Interviewer: The target is a bacterial magnesium transporter: MEYDIRQLVQREPAELAAFLNELINRDFGGLIRLLYRLDISETKLRSILADLPQEDAGVLIASLILEREAQKQKSREEFKQSGEIPEDERW

The starting nanobody is: QLQLVESGGGLVQAGGSLRLSCTASGSAKAMGWFRQGPGKEREFVAVIAVIAQTEYYVDSVKGRFTISRDNAKNTLYLQMNSLKSEDTAVYYCAAVDDDISPNIYWGKGTRVTVSS

Folding the sequences together gives this model.
């Protein structure tokens, strides 16, 4: 099954982690394909699952998904924009 | 290989506060705190996705602990307030790096003891 990354990253982190724990059990192939689109390897997924209880692995995987998607969006925005942070915001 | 060094552990009275630090030797995709209490398995405490600006906590510490990161110092923090005896544990910093490495990296841990 293919999943919509944009919908997933809008969920609360706890909600995303719970969803990922379900995918680990019900659709591991779908989880691998989802992570591949985010440049997160199957080898990294399996290493996380080997090191942690499944519930904790889901939380870490959720954080990776959120960070990777945020990095991609930040890179796109920086390419299109040239705004500067005002000096008075630095206190 | 990513190296993680924790500090800031110690003995504190229940209701007290403590701040843990973890300095990383390089960049990471995700960083977090785990802990292992006496006779227990290692358990999740908190994780931060810095670019996404999201934090997630295990329910038992929510509202009492705050995870944060100083990118300039490449340092992860855990501010622990309203400490309880149940928070007694060795606290470990964990990270998954930005490269293709399949490993989770772990610090050696810092001990926190909360006295009643």
């Amino acid at each position: 099954m293919e999943y919509d990354i944009r919908q997933l990253v809008q969920r609360e982190p706890a909600e995303l982690a719970a969803f990922l724990n379900e995918l680990i059990n019900r659709d591991f192939g779908g989880l691998i394909r989802l992570l591949y689109r985010l440049d997160i390897s199957e080898t990294k997924l399996r290493s996380i699952l080997a090191d942690l209880p499944q519930e904790d692995a889901g939380v870490l995987i959720a954080s990776l998904i959120l960070e990777r998607e945020a990095q991609k969006q930040k890179s796109r925005e920086e390419f299109k924009q040239s705004g500067e942070i005002p000096e008075d915001e630095r206190w | 290989q990513l190296q993680l060094v924790e500090s800031g552990g110690g003995l504190v009275q229940a209701g007290g506060s403590l701040r843990l630090s973890c300095t990383a030797s390089g960049s990471a995709k995700a960083m977090g705190w785990f802990r292992q209490g006496p006779g227990k398995e290692r358990e999740f405490v908190a994780v931060i996705a810095v670019i996404a600006q999201t934090e997630y906590y295990v329910d038992s510490v929510k509202g009492r602990f705050t995870i944060s990161r100083d990118n300039a110092k490449n340092t992860l923090y855990l501010q622990m307030n309203s400490l309880k005896s149940e928070d007694t544990a060795v606290y470990y910093c964990a990270a998954v790096d930005d490269d293709i490495s399949p490993n989770i990296y772990w610090g050696k841990g810092t001990r926190v003891t909360v006295s009643s």

Designer: All structures and outcomes here come from prediction, not measurement.

Interviewer: Round one, numbering each chain sequentially. True or false: D99W+I104E is predicted to bind less tightly than the starting parent.

Designer: True. Both positions lie in the binder's CDR3 loop. D99 only grazes target K44, but I104 nestles against target I48, D51, L52 and L60. The variant has no reliable pose. A charge probably suits that largely greasy patch poorly, though the tryptophan may also hurt. The parent stays.

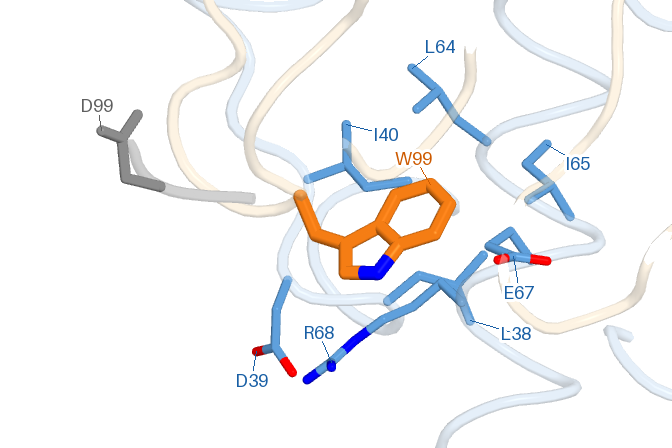
D99W is overlaid on the parent's pose near target I40, L64 and R68, with the old side chain gray, the new orange and target residues blue. Dashes in these pictures mark polar contacts in a single prediction; only those that persist from model to model count as bonds in the text.

Interviewer: Does I48N+I51F improve predicted affinity?

Designer: No, it drops sharply, so neither is kept. In the binder's CDR2, I48 brushes target S63, while I51 lies against target E67, A70 and Q71 and makes a backbone hydrogen bond to E67. The variant cannot be placed confidently, so contacts don't reveal which change is responsible.

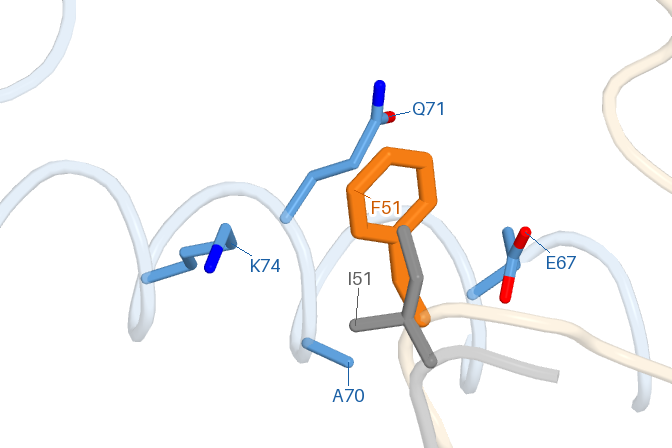
I51F is shown with target E67, A70, Q71 and K74.

Interviewer: Quick question: is A52K+D97N expected to bind better?

Designer: No, far worse, and the parent stands. Binder A52 touches target L66 and bonds through its backbone to target E67, while binder D97 forms a salt bridge with target K44. Lysine may crowd the loop, and asparagine removes a complementary charge, but without a trustworthy pose both explanations are conjecture.

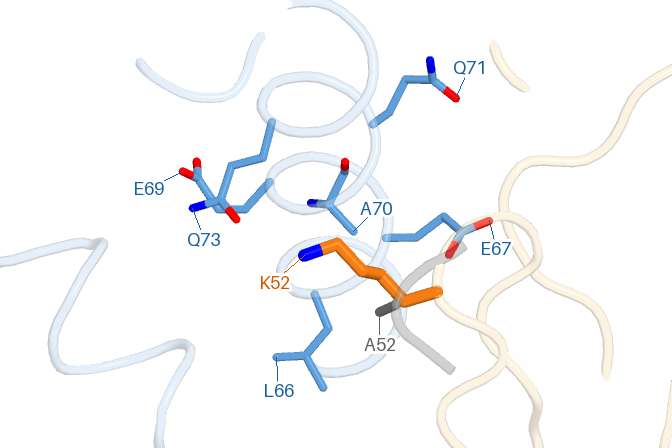
A52K is overlaid on the parent's pose near target L66, E67 and A70.

Interviewer: Compare Y56L+D98L with the parent: which is predicted to bind more tightly?

Designer: The variant, which becomes the parent. Binder L56 covers target P13, A14 and V59, as tyrosine did. Binder D98 had no lasting partner, whereas L98 reaches target I40, L64 and R68, and neighbouring D99 gains a salt bridge to that arginine. Covering more hydrophobic surface plausibly helps, although the two changes aren't separated.

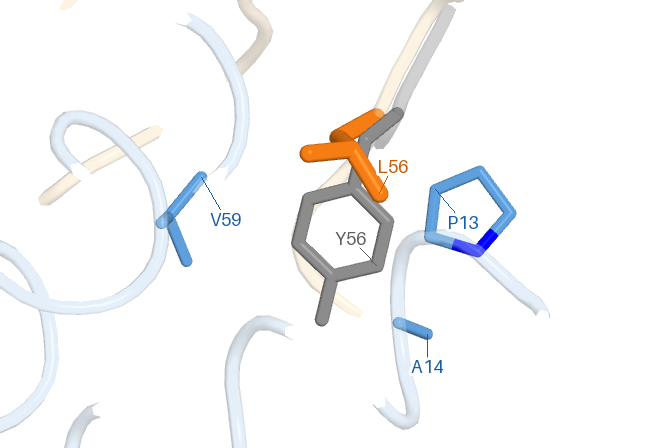
Y56L is shown with target P13, A14 and V59.

Interviewer: How does A52H+L98V fare in the predictions?

Designer: Worse, so both are dropped. Binder H52 keeps alanine's contacts and adds target A70, but V98 merely skims target I40, K44 and L64. Valine may be too short to fill leucine's place, though histidine could share the blame.

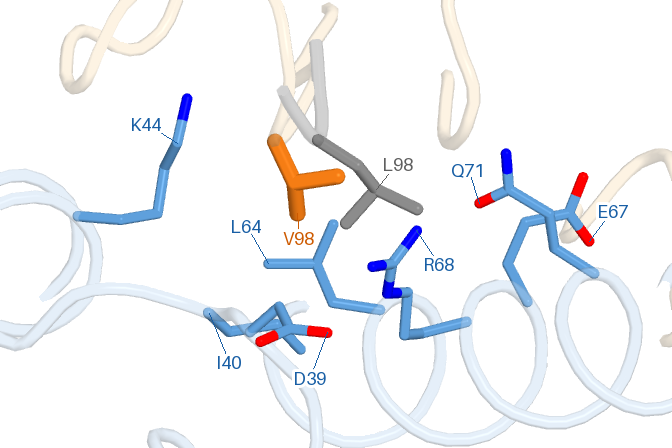
L98V is shown with target I40, K44, L64 and R68.

Interviewer: Pick the word for S101D's predicted binding: stronger or weaker?

Designer: Neither; it is about equal, and serine stays. Either residue at this CDR3 position makes a backbone hydrogen bond to target K44. The added charge finds no salt bridge, which may explain the indifference.

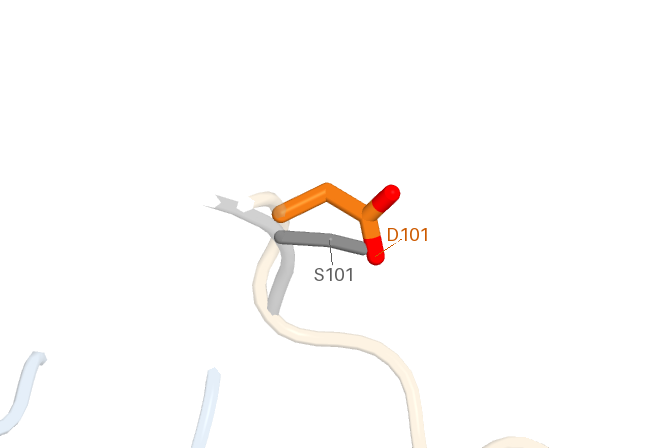
S101D is shown with no target residue close enough to draw.

Interviewer: True or false: V50K is predicted to bind less tightly than the parent.

Designer: True, so valine remains in CDR2. The backbone hydrogen bond to target E67 survives, and the contacts don't explain the loss. A lysine near a glutamate doesn't guarantee a salt bridge, and none appears here.

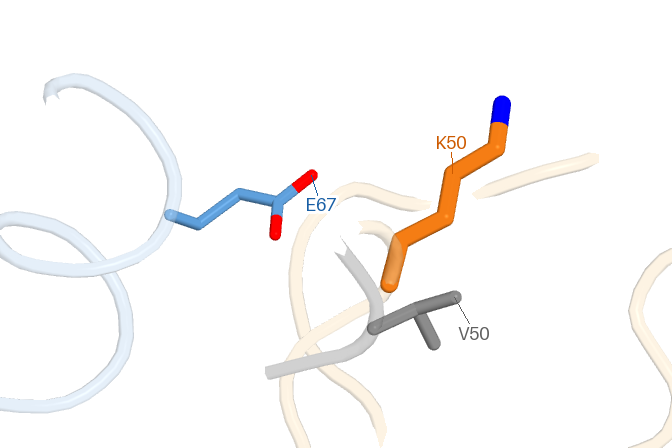
V50K is shown with target E67.

Interviewer: Tell me whether I51L+T54V improves computed affinity.

Designer: Yes, and both join the parent. Binder L51 retains target E67 and Q71 but leaves A70. Binder V54 meets target P13 and L66 as threonine did, and binder V47 picks up target V59. Replacing threonine's hydroxyl with a methyl should suit those nonpolar neighbours, but either change could supply the gain.

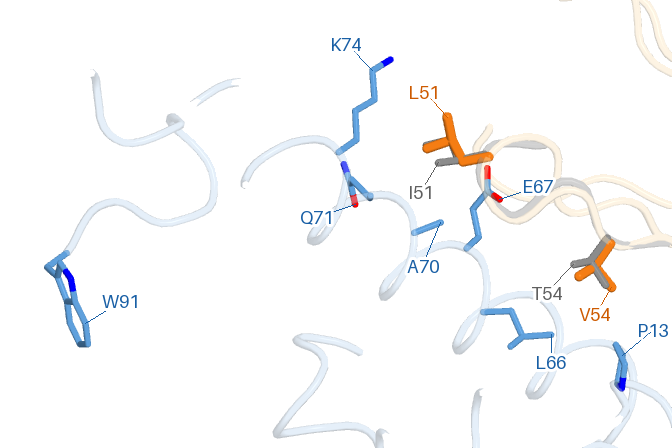
I51L+T54V is shown with target P13, L66, E67, A70 and Q71.

Interviewer: Does A49H make modelled binding better?

Designer: No, far worse, and alanine stays. This small CDR2 residue sits against S63 and E67 on a target helix. With histidine, no dependable pose emerges, suggesting there is too little room for a ring.

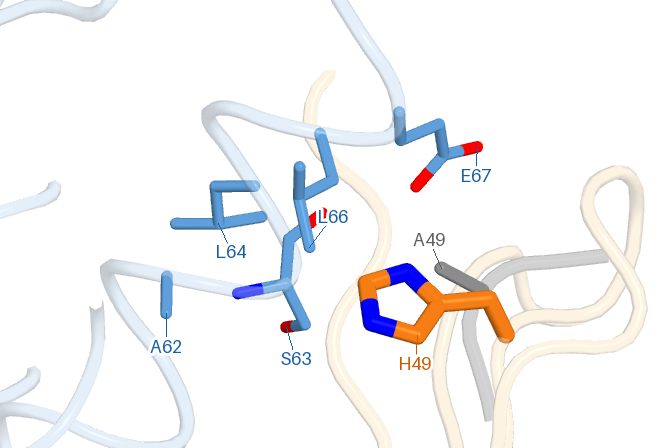
A49H is shown with target S63, L66 and E67.

Interviewer: Which is expected to bind more tightly, K29S or the parent?

Designer: K29S, by a wide margin, making it the new parent. In CDR1, lysine only brushes target E67 and Q71, and serine lightly touches those and L64. Elsewhere, binder L51 gains target A70 and K74, while some packing on target E67 and V59 disappears. Shedding lysine's bulk or positive charge may let the loops settle better, since serine itself contributes little contact.

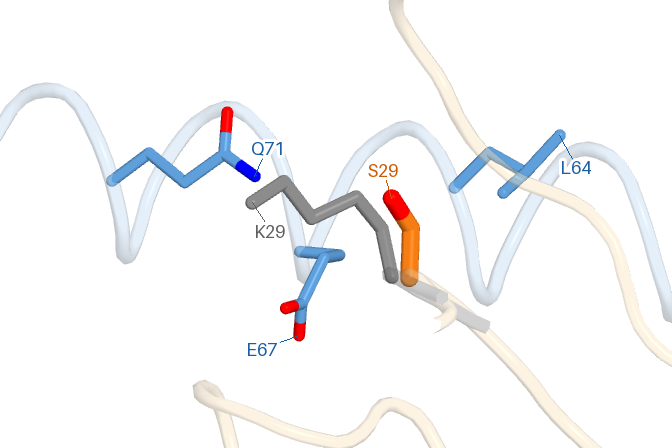
K29S is shown with target L64, E67 and Q71.

Interviewer: How is A49I+I104V predicted to fare?

Designer: Far worse, so the parent stays. The pose is different: binder residue 49 leaves target S63 for L35 and Y36, and binder residue 104 abandons its usual patch for target F28. Crowding at 49 would fit the histidine result, although shortening 104 may matter too.

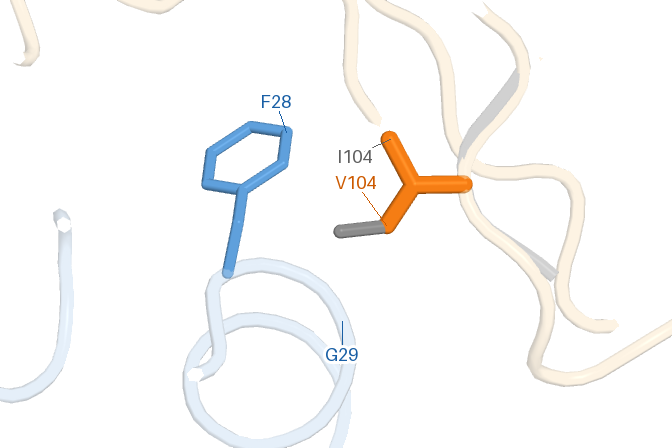
I104V is shown near target F28 and G29, with the parent overlaid on the new pose.

Interviewer: Is predicted binding stronger or weaker with D97E+D99G?

Designer: Much weaker; neither is kept. Binder E97 preserves the backbone bond to target K44, and G99 adds one, but the salt bridge to target R68 vanishes. CDR2 packing also rearranges. The lost charge pair is a likely cause, perhaps compounded by glycine's flexibility or glutamate's length.

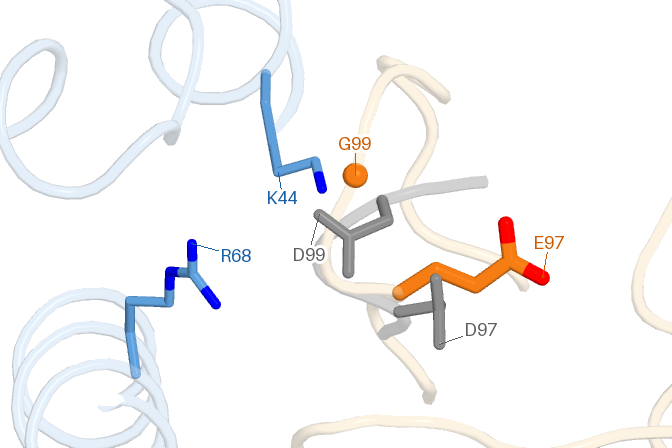
D97E+D99G is shown with target K44 and R68.

Interviewer: True or false: V47Y+V54I has weaker modelled binding than the parent.

Designer: True, much weaker, so both valines stay. Binder Y47 touches target L60 as well as S63, and I54 still meets target P13 and L66. However, binder A49 loses target S63, and binder L51 trades target A70 and K74 for E67. The added bulk may displace CDR2.

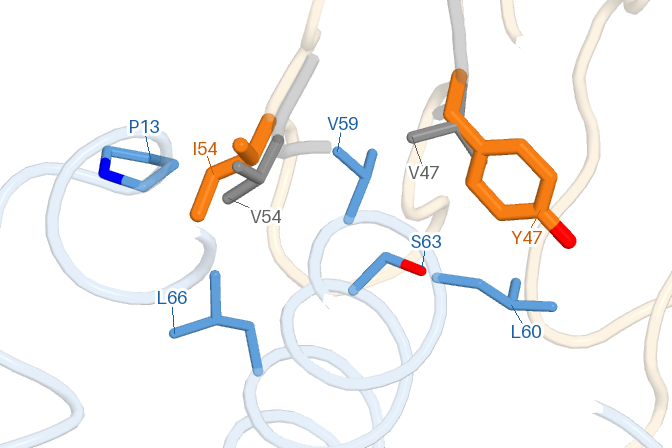
V47Y+V54I is shown with target P13, V59, L60, S63 and L66.

Interviewer: Would S29D+A30V be expected to improve affinity?

Designer: No, it holds about steady, and the parent remains. Binder D29 hydrogen-bonds to target Q71 but sits near the negative charge of target E67. Binder V30 rests on target S63 and L64, which alanine hardly reached. Repulsion may offset the new contacts.

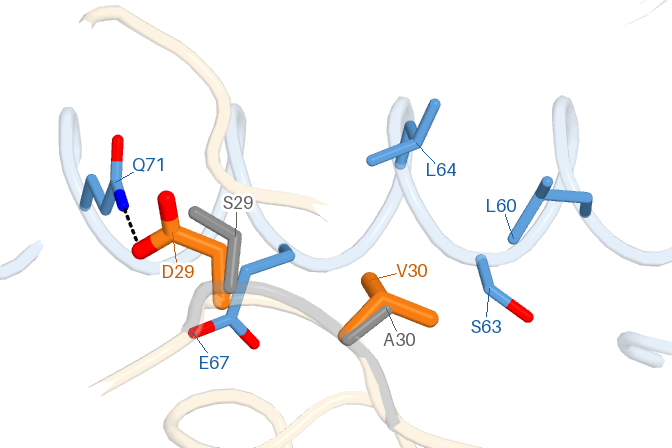
S29D+A30V is shown with target S63, L64, E67 and Q71.

Interviewer: Quickly, does P102D raise predicted binding?

Designer: No, it stays about the same, so proline is retained. Both residues touch target T43 and make a backbone bond to target S47. Aspartate adds a hydrogen bond to target S41 and a salt bridge with target K44. The cost of shedding water or losing proline's rigidity might cancel those gains.

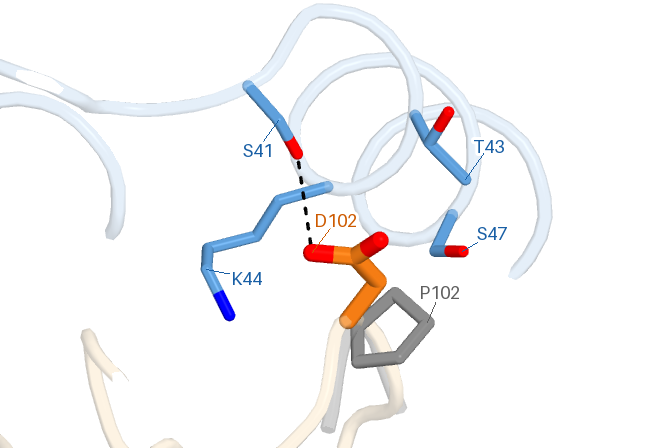
P102D is shown with target S41, T43, K44 and S47.

Interviewer: Between I104N and the parent, which has the tighter computed binding?

Designer: The parent, which stays. Asparagine hydrogen-bonds to target S47 and D51 but gives up isoleucine's packing against target I48, L52 and L60. This single change suggests that polar bonds there don't repay the lost hydrophobic contact.

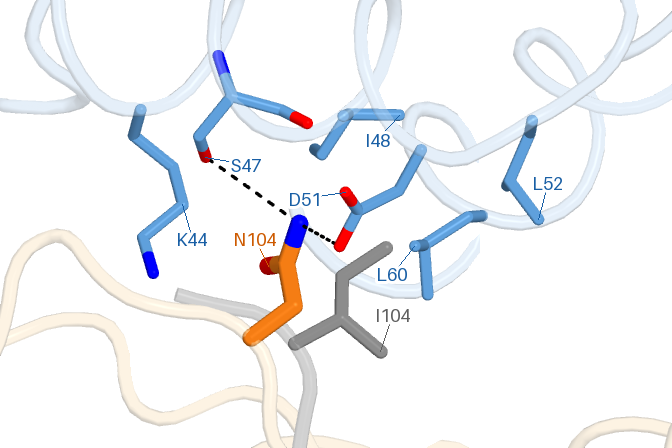
I104N is shown with target S47, I48, D51, L52 and L60.

Interviewer: How does L51H+I104E fare against the parent?

Designer: It is predicted to be far worse and is set aside. The pose shifts, neither new residue holds a steady contact, and binder W106 loses its hydrogen bond to target D51. Two hydrophobic contact points go at once, and target D51 may also repel the glutamate.

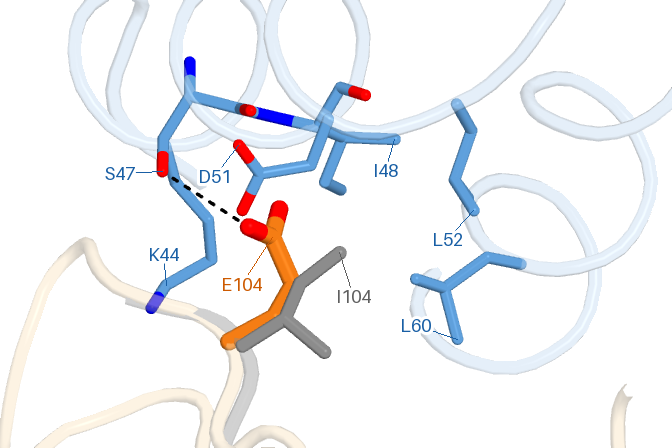
I104E is shown with target I48, D51, L52 and L60.

Interviewer: Stronger or weaker: what is the prediction for L98S+I104L?

Designer: Much weaker, leaving the parent in place. Binder S98 loses leucine's hold on target I40, L64, E67 and R68, and binder D99 loses its salt bridge. Binder L104 keeps most of its patch but misses target I48. The damage around 98 looks greater, though it isn't isolated.

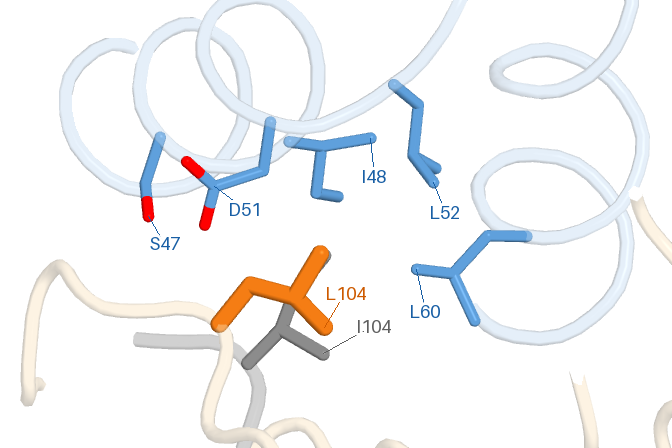
I104L is shown with target S47, I48, D51, L52 and L60.

Interviewer: True or false: D99Q is expected to bind less tightly than the parent.

Designer: True, far less tightly, so aspartate stays. Neutral glutamine only grazes target R68, where aspartate formed a salt bridge. As a lone change, it points to the importance of that charge pair, consistent with the variant carrying D99G.

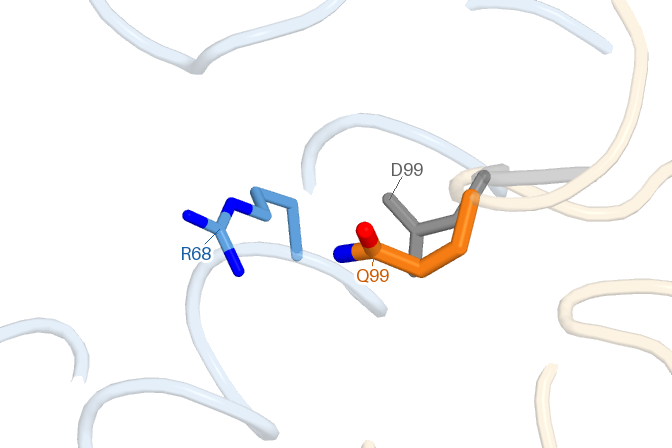
D99Q is shown with target R68.

Interviewer: Which design comes out best overall?

Designer: The one carrying K29S+I51L+T54V+Y56L+D98L, predicted to bind far better than the start, with a confidently modelled interface: QLQLVESGGGLVQAGGSLRLSCTASGSASAMGWFRQGPGKEREFVAVIAVLAQVELYVDSVKGRFTISRDNAKNTLYLQMNSLKSEDTAVYYCAAVDLDISPNIYWGKGTRVTVSS

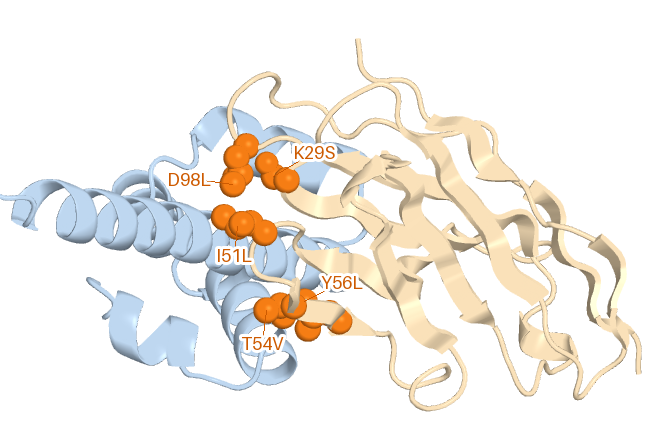
The whole final complex is shown with the target pale blue, the binder pale orange and side chains that differ from the start as orange spheres.

Interviewer: What does this target want from a binder?

Designer: The predictions favor hydrophobic packing supported by a well-placed charge. In CDR3, that means leucine at 98 against target I40 and L64, aspartate at 99 paired with target R68, and isoleucine at 104 against target I48, L52 and L60. Backbone bonds to target K44 and S47 brace the loop, and binder positions 101 and 102 tolerate aspartate without benefit.

Around CDR2, they favor a small residue at 49 and modest aliphatic side chains at 47, 50, 51, 54 and 56. Binder residues 50 to 52 make backbone bonds to target E67, while V54 and L56 cover the patch around target P13. In CDR1, serine at 29 is strongly preferred to lysine. Binder F34, F44, V96 and W106 also line the interface, but no variant probes them.

The predictions argue against bulk at binder position 49, lysine at 50, neutralizing 99 and polar residues at 104. Paired changes also caution against enlarging 47 and 54 or shrinking 98. Extra hydrogen bonds appear to be a poor trade for well-fitted nonpolar contact.